# Tuning a nanobody against a thioredoxin domain

The starting design is a 119-residue nanobody that sits against a largely loop-built surface of its target, a thioredoxin domain-containing protein from Thermofilaceae. Every structure and outcome here is computed, with no laboratory measurement behind it.

Target sequence: MGVRCVPTVILFKAAHRYIFWCLEVGLLDVSVEQAENYLRSMRVVVLDFYAEWCIPCKAVEEVLDQVSKAFRSSTDVAFLRIDVDRDKRAVERFEVYGLPTVIVFQKGLEVRRFTGVPRNFAIELARLIKSLS

Starting nanobody: QVQLQESGGGLVQAGGSLRLSCAASGITISNSSLAWYRQTPGKQRERIAIIIPSGIAVYVDSVKGRFTISRDDAKNTMYLQMNSLIPEDTAVYYCNLIDFGWEGSEQFWGRGTQVTVSS

The two are predicted to dock like this:
Amino acid sequence: MGVRCVPTVILFKAAHRYIFWCLEVGLLDVSVEQAENYLRSMRVVVLDFYAEWCIPCKAVEEVLDQVSKAFRSSTDVAFLRIDVDRDKRAVERFEVYGLPTVIVFQKGLEVRRFTGVPRNFAIELARLIKSLS
Amino acid sequence: QVQLQESGGGLVQAGGSLRLSCAASGITISNSSLAWYRQTPGKQRERIAIIIPSGIAVYVDSVKGRFTISRDDAKNTMYLQMNSLIPEDTAVYYCNLIDFGWEGSEQFWGRGTQVTVSS
Repeated sequence: MGVRCVPTVILFKAAHRYIFWCLEVGLLDVSVEQAENYLRSMRVVVLDFYAEWCIPCKAVEEVLDQVSKAFRSSTDVAFLRIDVDRDKRAVERFEVYGLPTVIVFQKGLEVRRFTGVPRNFAIELARLIKSLS
Repeated sequence: QVQLQESGGGLVQAGGSLRLSCAASGITISNSSLAWYRQTPGKQRERIAIIIPSGIAVYVDSVKGRFTISRDDAKNTMYLQMNSLIPEDTAVYYCNLIDFGWEGSEQFWGRGTQVTVSS
């Protein structure tokens, strides 16, 4: 996973200030609380739920890694994942009762939920993100 | 192919206990989420408890502290221990299995078992 930073110049009382705004590129491991912060601030959030015992979750992660690269220049889309065993609040908060599960949010509202490893997952997900961005 | 068979229902006095069992065949439950639903006449089926493969369980408020869902993957069976029963718990109880696989998810249902709690 990488980090992309953009320098932003603002002028304050005739002085130049550089503000570096950084967005992590790729699939970011988060807690439920951290995910909530992204849900409040990002236009589109792709939230992956996984556990180490979940064999098909590995296939979903490979797809998400590839799809996230297609959106690496976008500052409007975040790709996150939560380990449901590490943060047990995730199951009840997001109603995740099976794995793999990927939920897509627009402006903090759930708009699509993918369960298992659906056919054409990469294509469907990429099309959905483009339509929401 | 996949079959879920509930057992353990019946008539019980208020304050009593029952243990429901759901035996699965045609599928190994170890990678599945398992749930208990109940339904009273004229109402929609309500999920009251669910347990995921890791053992994390979630309950609706009306049964928290009285009911316990558990799984025995070696016996391919899940259970619902129902304590401190009240007449409002009278319903048909259904076993539900959610199998998340490579092609999406699939749900399987048992035929249901009647639980009747007399006052």

Numbering runs sequentially along each chain, without an antibody scheme. The binder surrounds target Y97: S33 in CDR1 hydrogen-bonds to its backbone, framework R47 bonds to it and lies against it, and CDR2 residues I50 and I52 pack alongside. Also in CDR2, P53 and S54 touch target W53, S54 hydrogen-bonds to target D85, and I52, I56 and V58 between them cover target K88, V91 and E92. In CDR3, F100 rests on target G98, L99 and T115, and W102 on target P56, A59 and V117.

Each trial changes the best binder so far, called the template.

## Trial 1

What is the expected effect of E103G on affinity?

Result: A predicted increase. Binder E103 only grazes target R119, whereas G103 forms a backbone-to-backbone hydrogen bond with target V117. Binder F100 also gains contact with target G116. Glycine, flexible and without a side chain, probably lets the two main chains draw together. This variant becomes the template.

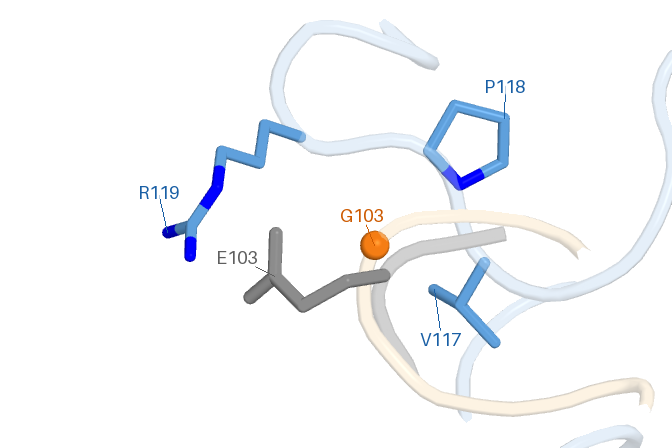
E103G beside target V117, P118 and R119, with the old residue gray, the new one orange and the target's residues blue. These views use one predicted model apiece and draw its polar contacts as dashes; the discussion ignores those that don't recur across predictions.

## Trial 2

Tighter or looser binding after N31Q+P53W+F100Y?

Result: Tighter, by prediction. Binder Q31 reaches target W53, where N31 has no steady contact. Binder P53 touches only target W53, but tryptophan adds target V84, Y97, G98 and L99 and hydrogen-bonds to D85, while binder S54 loses its contacts. Binder Y100 keeps target G98, L99, T115 and G116 but gives up Y97 and P100. The broad tryptophan ring plausibly helps, though this trial cannot apportion credit. All three changes enter the template.

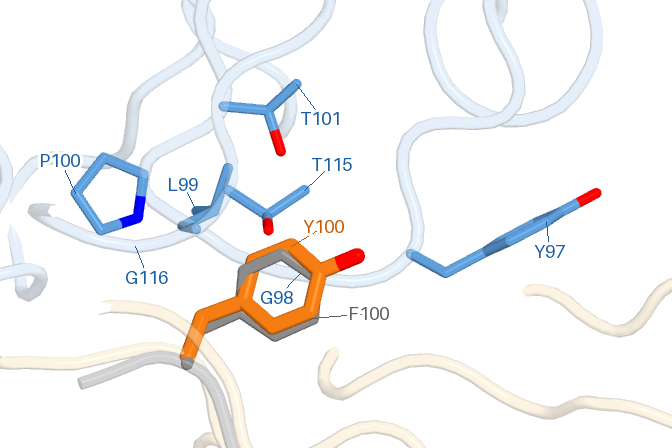
F100Y with target Y97 through T101, T115 and G116.

## Trial 3

If S54G+D99H were built, would it beat the template at binding?

Result: Most likely, yes; tighter binding is predicted. Binder S54 only brushes target D85 and K88, and G54 has no steady contact, nor does either residue at binder position 99. Elsewhere, binder W53 gains target V91 and V96, binder Y100 gains target Y97, and binder I56 leaves target K88. The benefit may be indirect, with the neighboring rings settling more fully. Both changes carry forward.

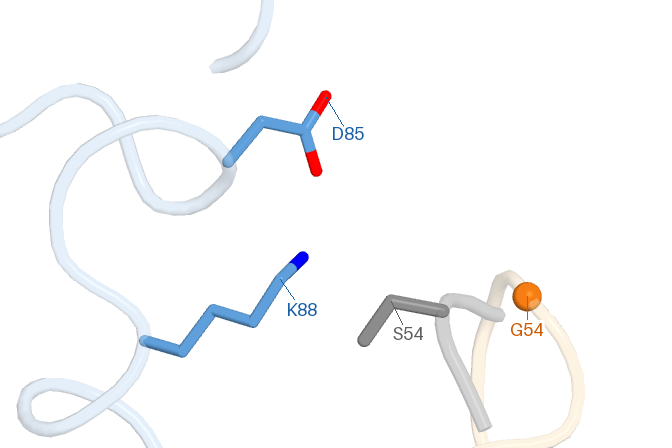
S54G near target D85 and K88.

## Trial 4

If we introduce Y100F, should we expect the binder to improve?

Result: No, expect a large decline. Without the hydroxyl, the ring still lies on target G98, L99 and T115 but loses Y97 and G116. This isolates the value of tyrosine in the current template. No hydrogen bond from binder Y100 to the target appears, so the hydroxyl may act by seating the ring. Tyrosine stays.

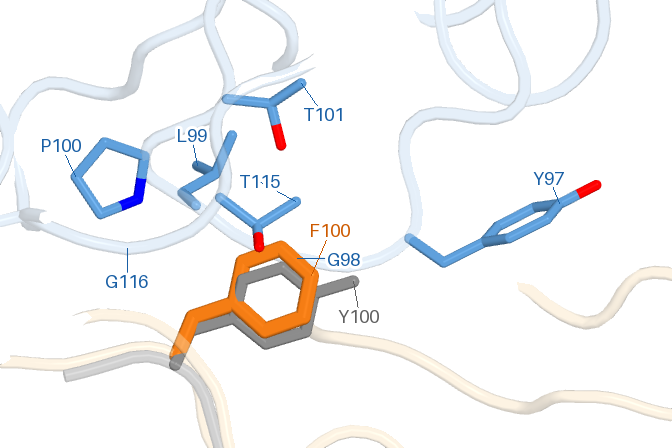
Y100F with target Y97 through T101, T115 and G116.

## Trial 5

How does the W53P variant bind compared with the template?

Result: It is predicted to bind more weakly. Proline keeps target W53 but loses V84, V91 and V96 through L99, and binder S105 no longer packs against target T115. Binder I56 picks up target V84 and K88, and binder K64 forms a salt bridge with target E92, but these apparently cannot replace the large ring's coverage. Tryptophan stays.

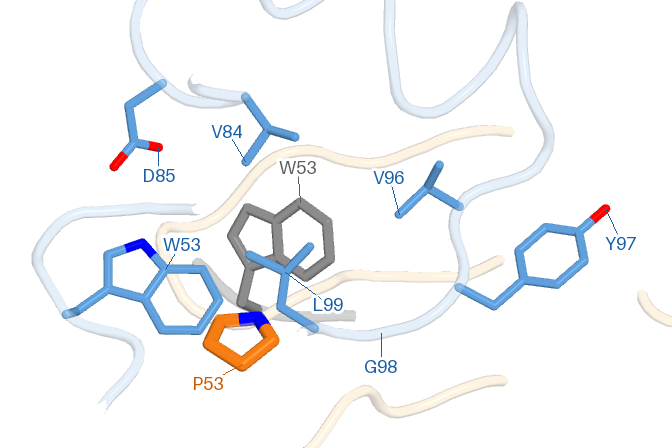
W53P among target W53, V84, D85 and V96 through L99.

## Trial 6

Is Y100F+G101T+G103R expected to keep, gain or lose binding?

Result: It is expected to lose a great deal. In the template, binder G101 and G103 both hydrogen-bond to the backbone of target V117, and binder Y100 covers the surface nearby. The variant cannot be placed reliably, so its contacts are unknown. Y100F is already costly alone, and the two added side chains may crowd the backbone pairing. The template stands.

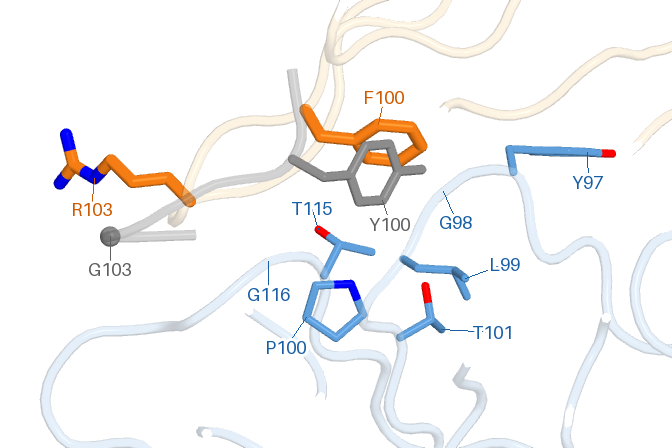
Y100F and G103R with target Y97 through T101, T115 and G116.

## Trial 7

What is the expected shift in affinity for W53P+Y100F?

Result: A predicted decrease. Binder P53 again touches only target W53, while binder F100 trades target G116 for P100. Binder I56 gains target K88, and binder S105 loses its packing with target T115. The decline is smaller than for Y100F alone, so the effects do not simply add. Here F100 retains target Y97, which might soften the loss. Neither change is kept.

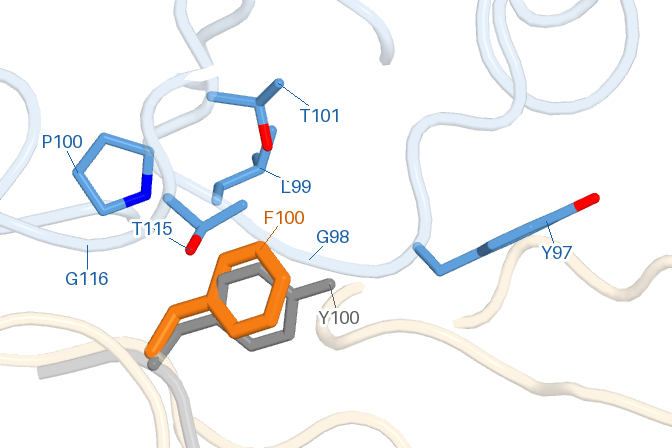
Y100F beside target Y97 through T101, T115 and G116.

## Trial 8

Tighter or looser binding after G101D+G103L?

Result: Far looser, by prediction. Both binder glycines bond to the main chain of target V117, and no dependable arrangement emerges for the variant. Aspartate and leucine have the same backbone bonding groups, so the likelier trouble is bulk, charge or a restricted loop shape. Their separate effects are unknown, and both glycines stay.

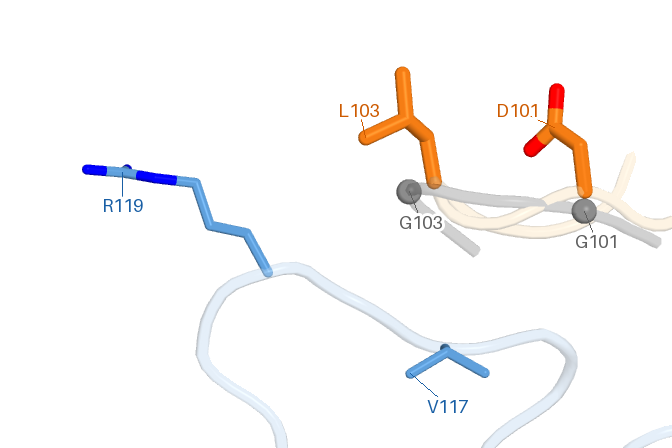
G101D and G103L near target V117 and R119.

## Trial 9

If I52Q+G101S+W102L were built, would it outbind the template?

Result: Probably not; it is predicted to fall far short. In the template, binder I52 lies on target V91 and Y97, binder G101 bonds to target V117, and binder W102 covers target P56, A59 and V117. The variant's position is uncertain. Added polarity, a less flexible loop and the loss of a broad ring could each contribute. None of the changes is adopted.

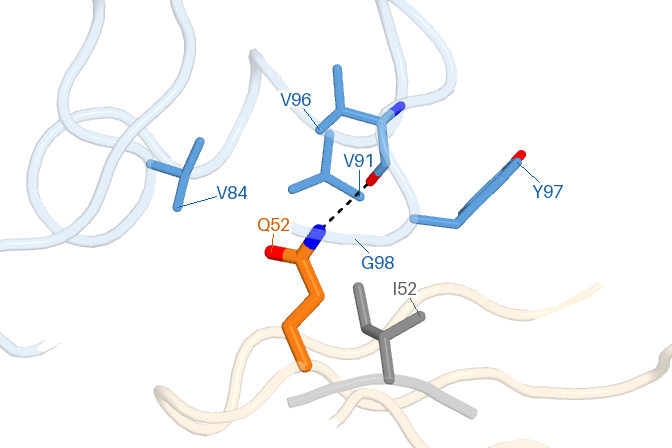
I52Q with target V84, V91 and V96 through G98.

## Trial 10

Should we expect Y100R to improve the binder?

Result: No, expect a steep decline. Binder Y100 spans two target segments, Y97 through L99 and T115 through G116, and with arginine no trustworthy complex is predicted. A flexible, charged side chain is probably a poor substitute for an aromatic ring on this uncharged patch. The template keeps Y100.

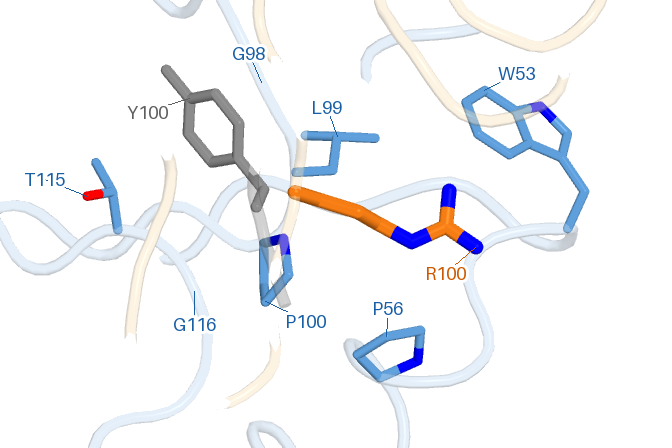
Y100R among target W53, P56, G98 through P100, T115 and G116.

## Trial 11

How does binding by S33N compare with the template's?

Result: It is predicted to be much weaker. Binder N33 hydrogen-bonds to the backbone of target Y97 just as serine does, but binder Y100 loses its contact with that residue. The larger amide may disturb a snug fit, although the contacts hardly explain so large a drop. Serine stays.

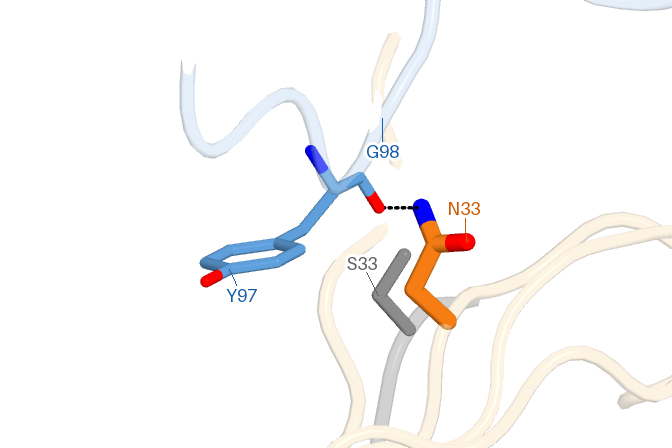
S33N beside target Y97 and G98.

## Trial 12

Is G101S likely to keep, gain or lose binding?

Result: A large loss is predicted. Binder S101 preserves the backbone hydrogen bond to target V117, so the contacts do not account for the outcome. The loop may need backbone angles that glycine adopts more easily than serine. As in trial 11, keeping a bond does not guarantee keeping predicted affinity. The template is unchanged.

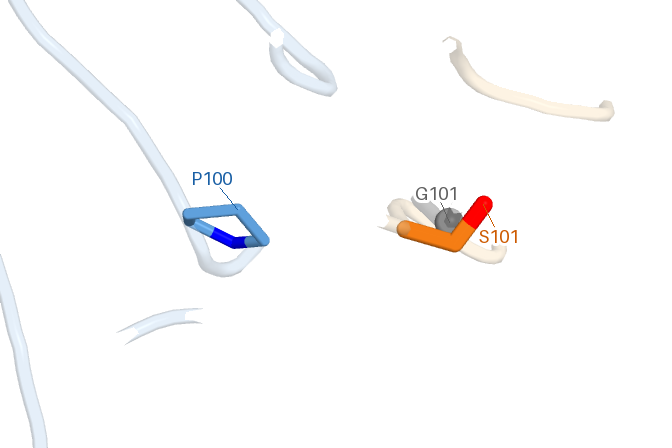
G101S next to target P100.

## Trial 13

What is the expected effect of G103Q+G104L on affinity?

Result: A large predicted decrease. Binder G103 and G104 both form main-chain hydrogen bonds with target V117, and the variant finds no convincing placement. Two sizable side chains may obstruct this close approach, though neither is tested alone. The glycines remain.

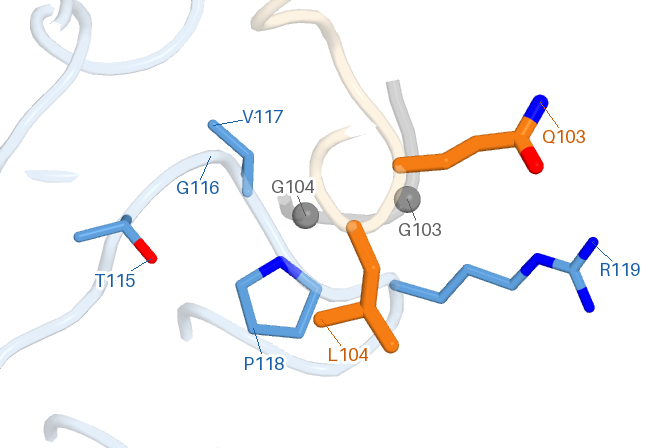
G103Q and G104L along target T115 through R119.

## Trial 14

Tighter or looser binding after I52V+V58A?

Result: Much looser, as modelled. Binder V52 still touches target V91 and Y97, but binder A58 loses valine's contact with target E92. Binder W53 also leaves target V96, while binder Q31 gains contact with target W53. Trimming two hydrophobic side chains probably slackens the packing of CDR2, but the share of each is unknown. Neither change is kept.

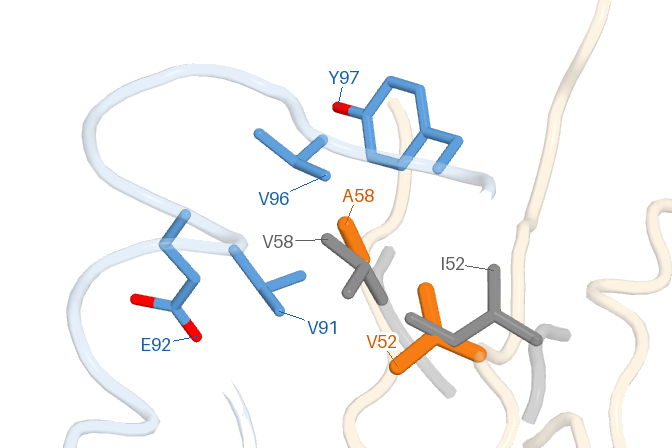
I52V and V58A with target V91, E92, V96 and Y97.

## Trial 15

If Y100H+G103L+S105E were built, would it beat the template?

Result: Probably not; binding is expected to be far weaker. The changes affect the ring packing of binder Y100, the bond from binder G103 to target V117, and the hydrogen bond and packing between binder S105 and target T115. No reliable complex emerges. A smaller, more polar ring, extra bulk and a new charge are all possible causes. The template stands.

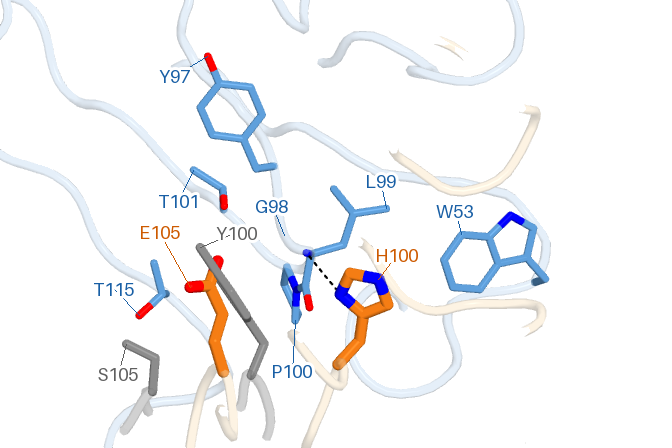
Y100H and S105E with target W53, Y97 through T101 and T115.

## Trial 16

If we introduce S33D+I50N+S105R, should we expect improvement?

Result: No, expect a large decline. In the template, binder S33 and I50 hold target Y97, and binder S105 engages target T115. The variant cannot be positioned with confidence. Replacing two small serines with charged residues and a hydrophobic contact with an amide could upset both sites, but no single cause is isolated. These changes are dropped.

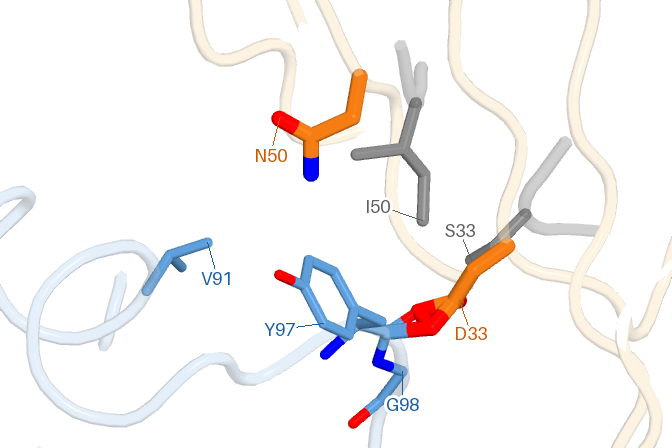
S33D and I50N near target V91, Y97 and G98.

## What this target wants

The best design is the template from trial 3, carrying N31Q+P53W+S54G+D99H+F100Y+E103G. It is predicted to bind far better than the start, and its interface is modelled with confidence.

Final nanobody: QVQLQESGGGLVQAGGSLRLSCAASGITISQSSLAWYRQTPGKQRERIAIIIWGGIAVYVDSVKGRFTISRDDAKNTMYLQMNSLIPEDTAVYYCNLIHYGWGGSEQFWGRGTQVTVSS

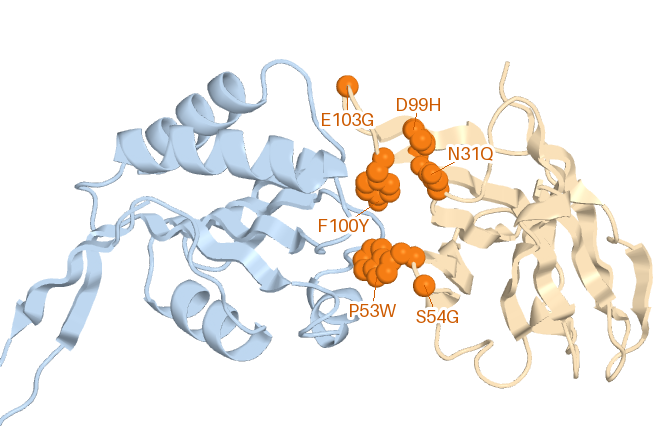
The final complex, with the target pale blue, the binder pale orange and side chains that differ from the start as orange spheres.

The predictions favor large aromatic rings along the target's Y97 to L99 loop. Binder position 53 does better with tryptophan than proline, and position 100 much better with tyrosine than phenylalanine or arginine. Binder W102 covers the nonpolar patch of target P56, A59 and V117, though it is never changed alone.

They also favor a glycine-rich CDR3, with binder G101, G103 and G104 bonding to the backbone of target V117 and a small, polar S105 meeting target T115. Single changes support glycine at 101 and 103, while the evidence at 104 and 105 comes from combinations.

Around target Y97, V91 and E92, the favored binder keeps a small S33, the hydrogen-bonding R47 and hydrophobic I50, I52 and V58. The predictions argue against trimming that hydrophobic group or making it polar, enlarging S33, replacing the aromatic rings, or adding side chains to the CDR3 glycines.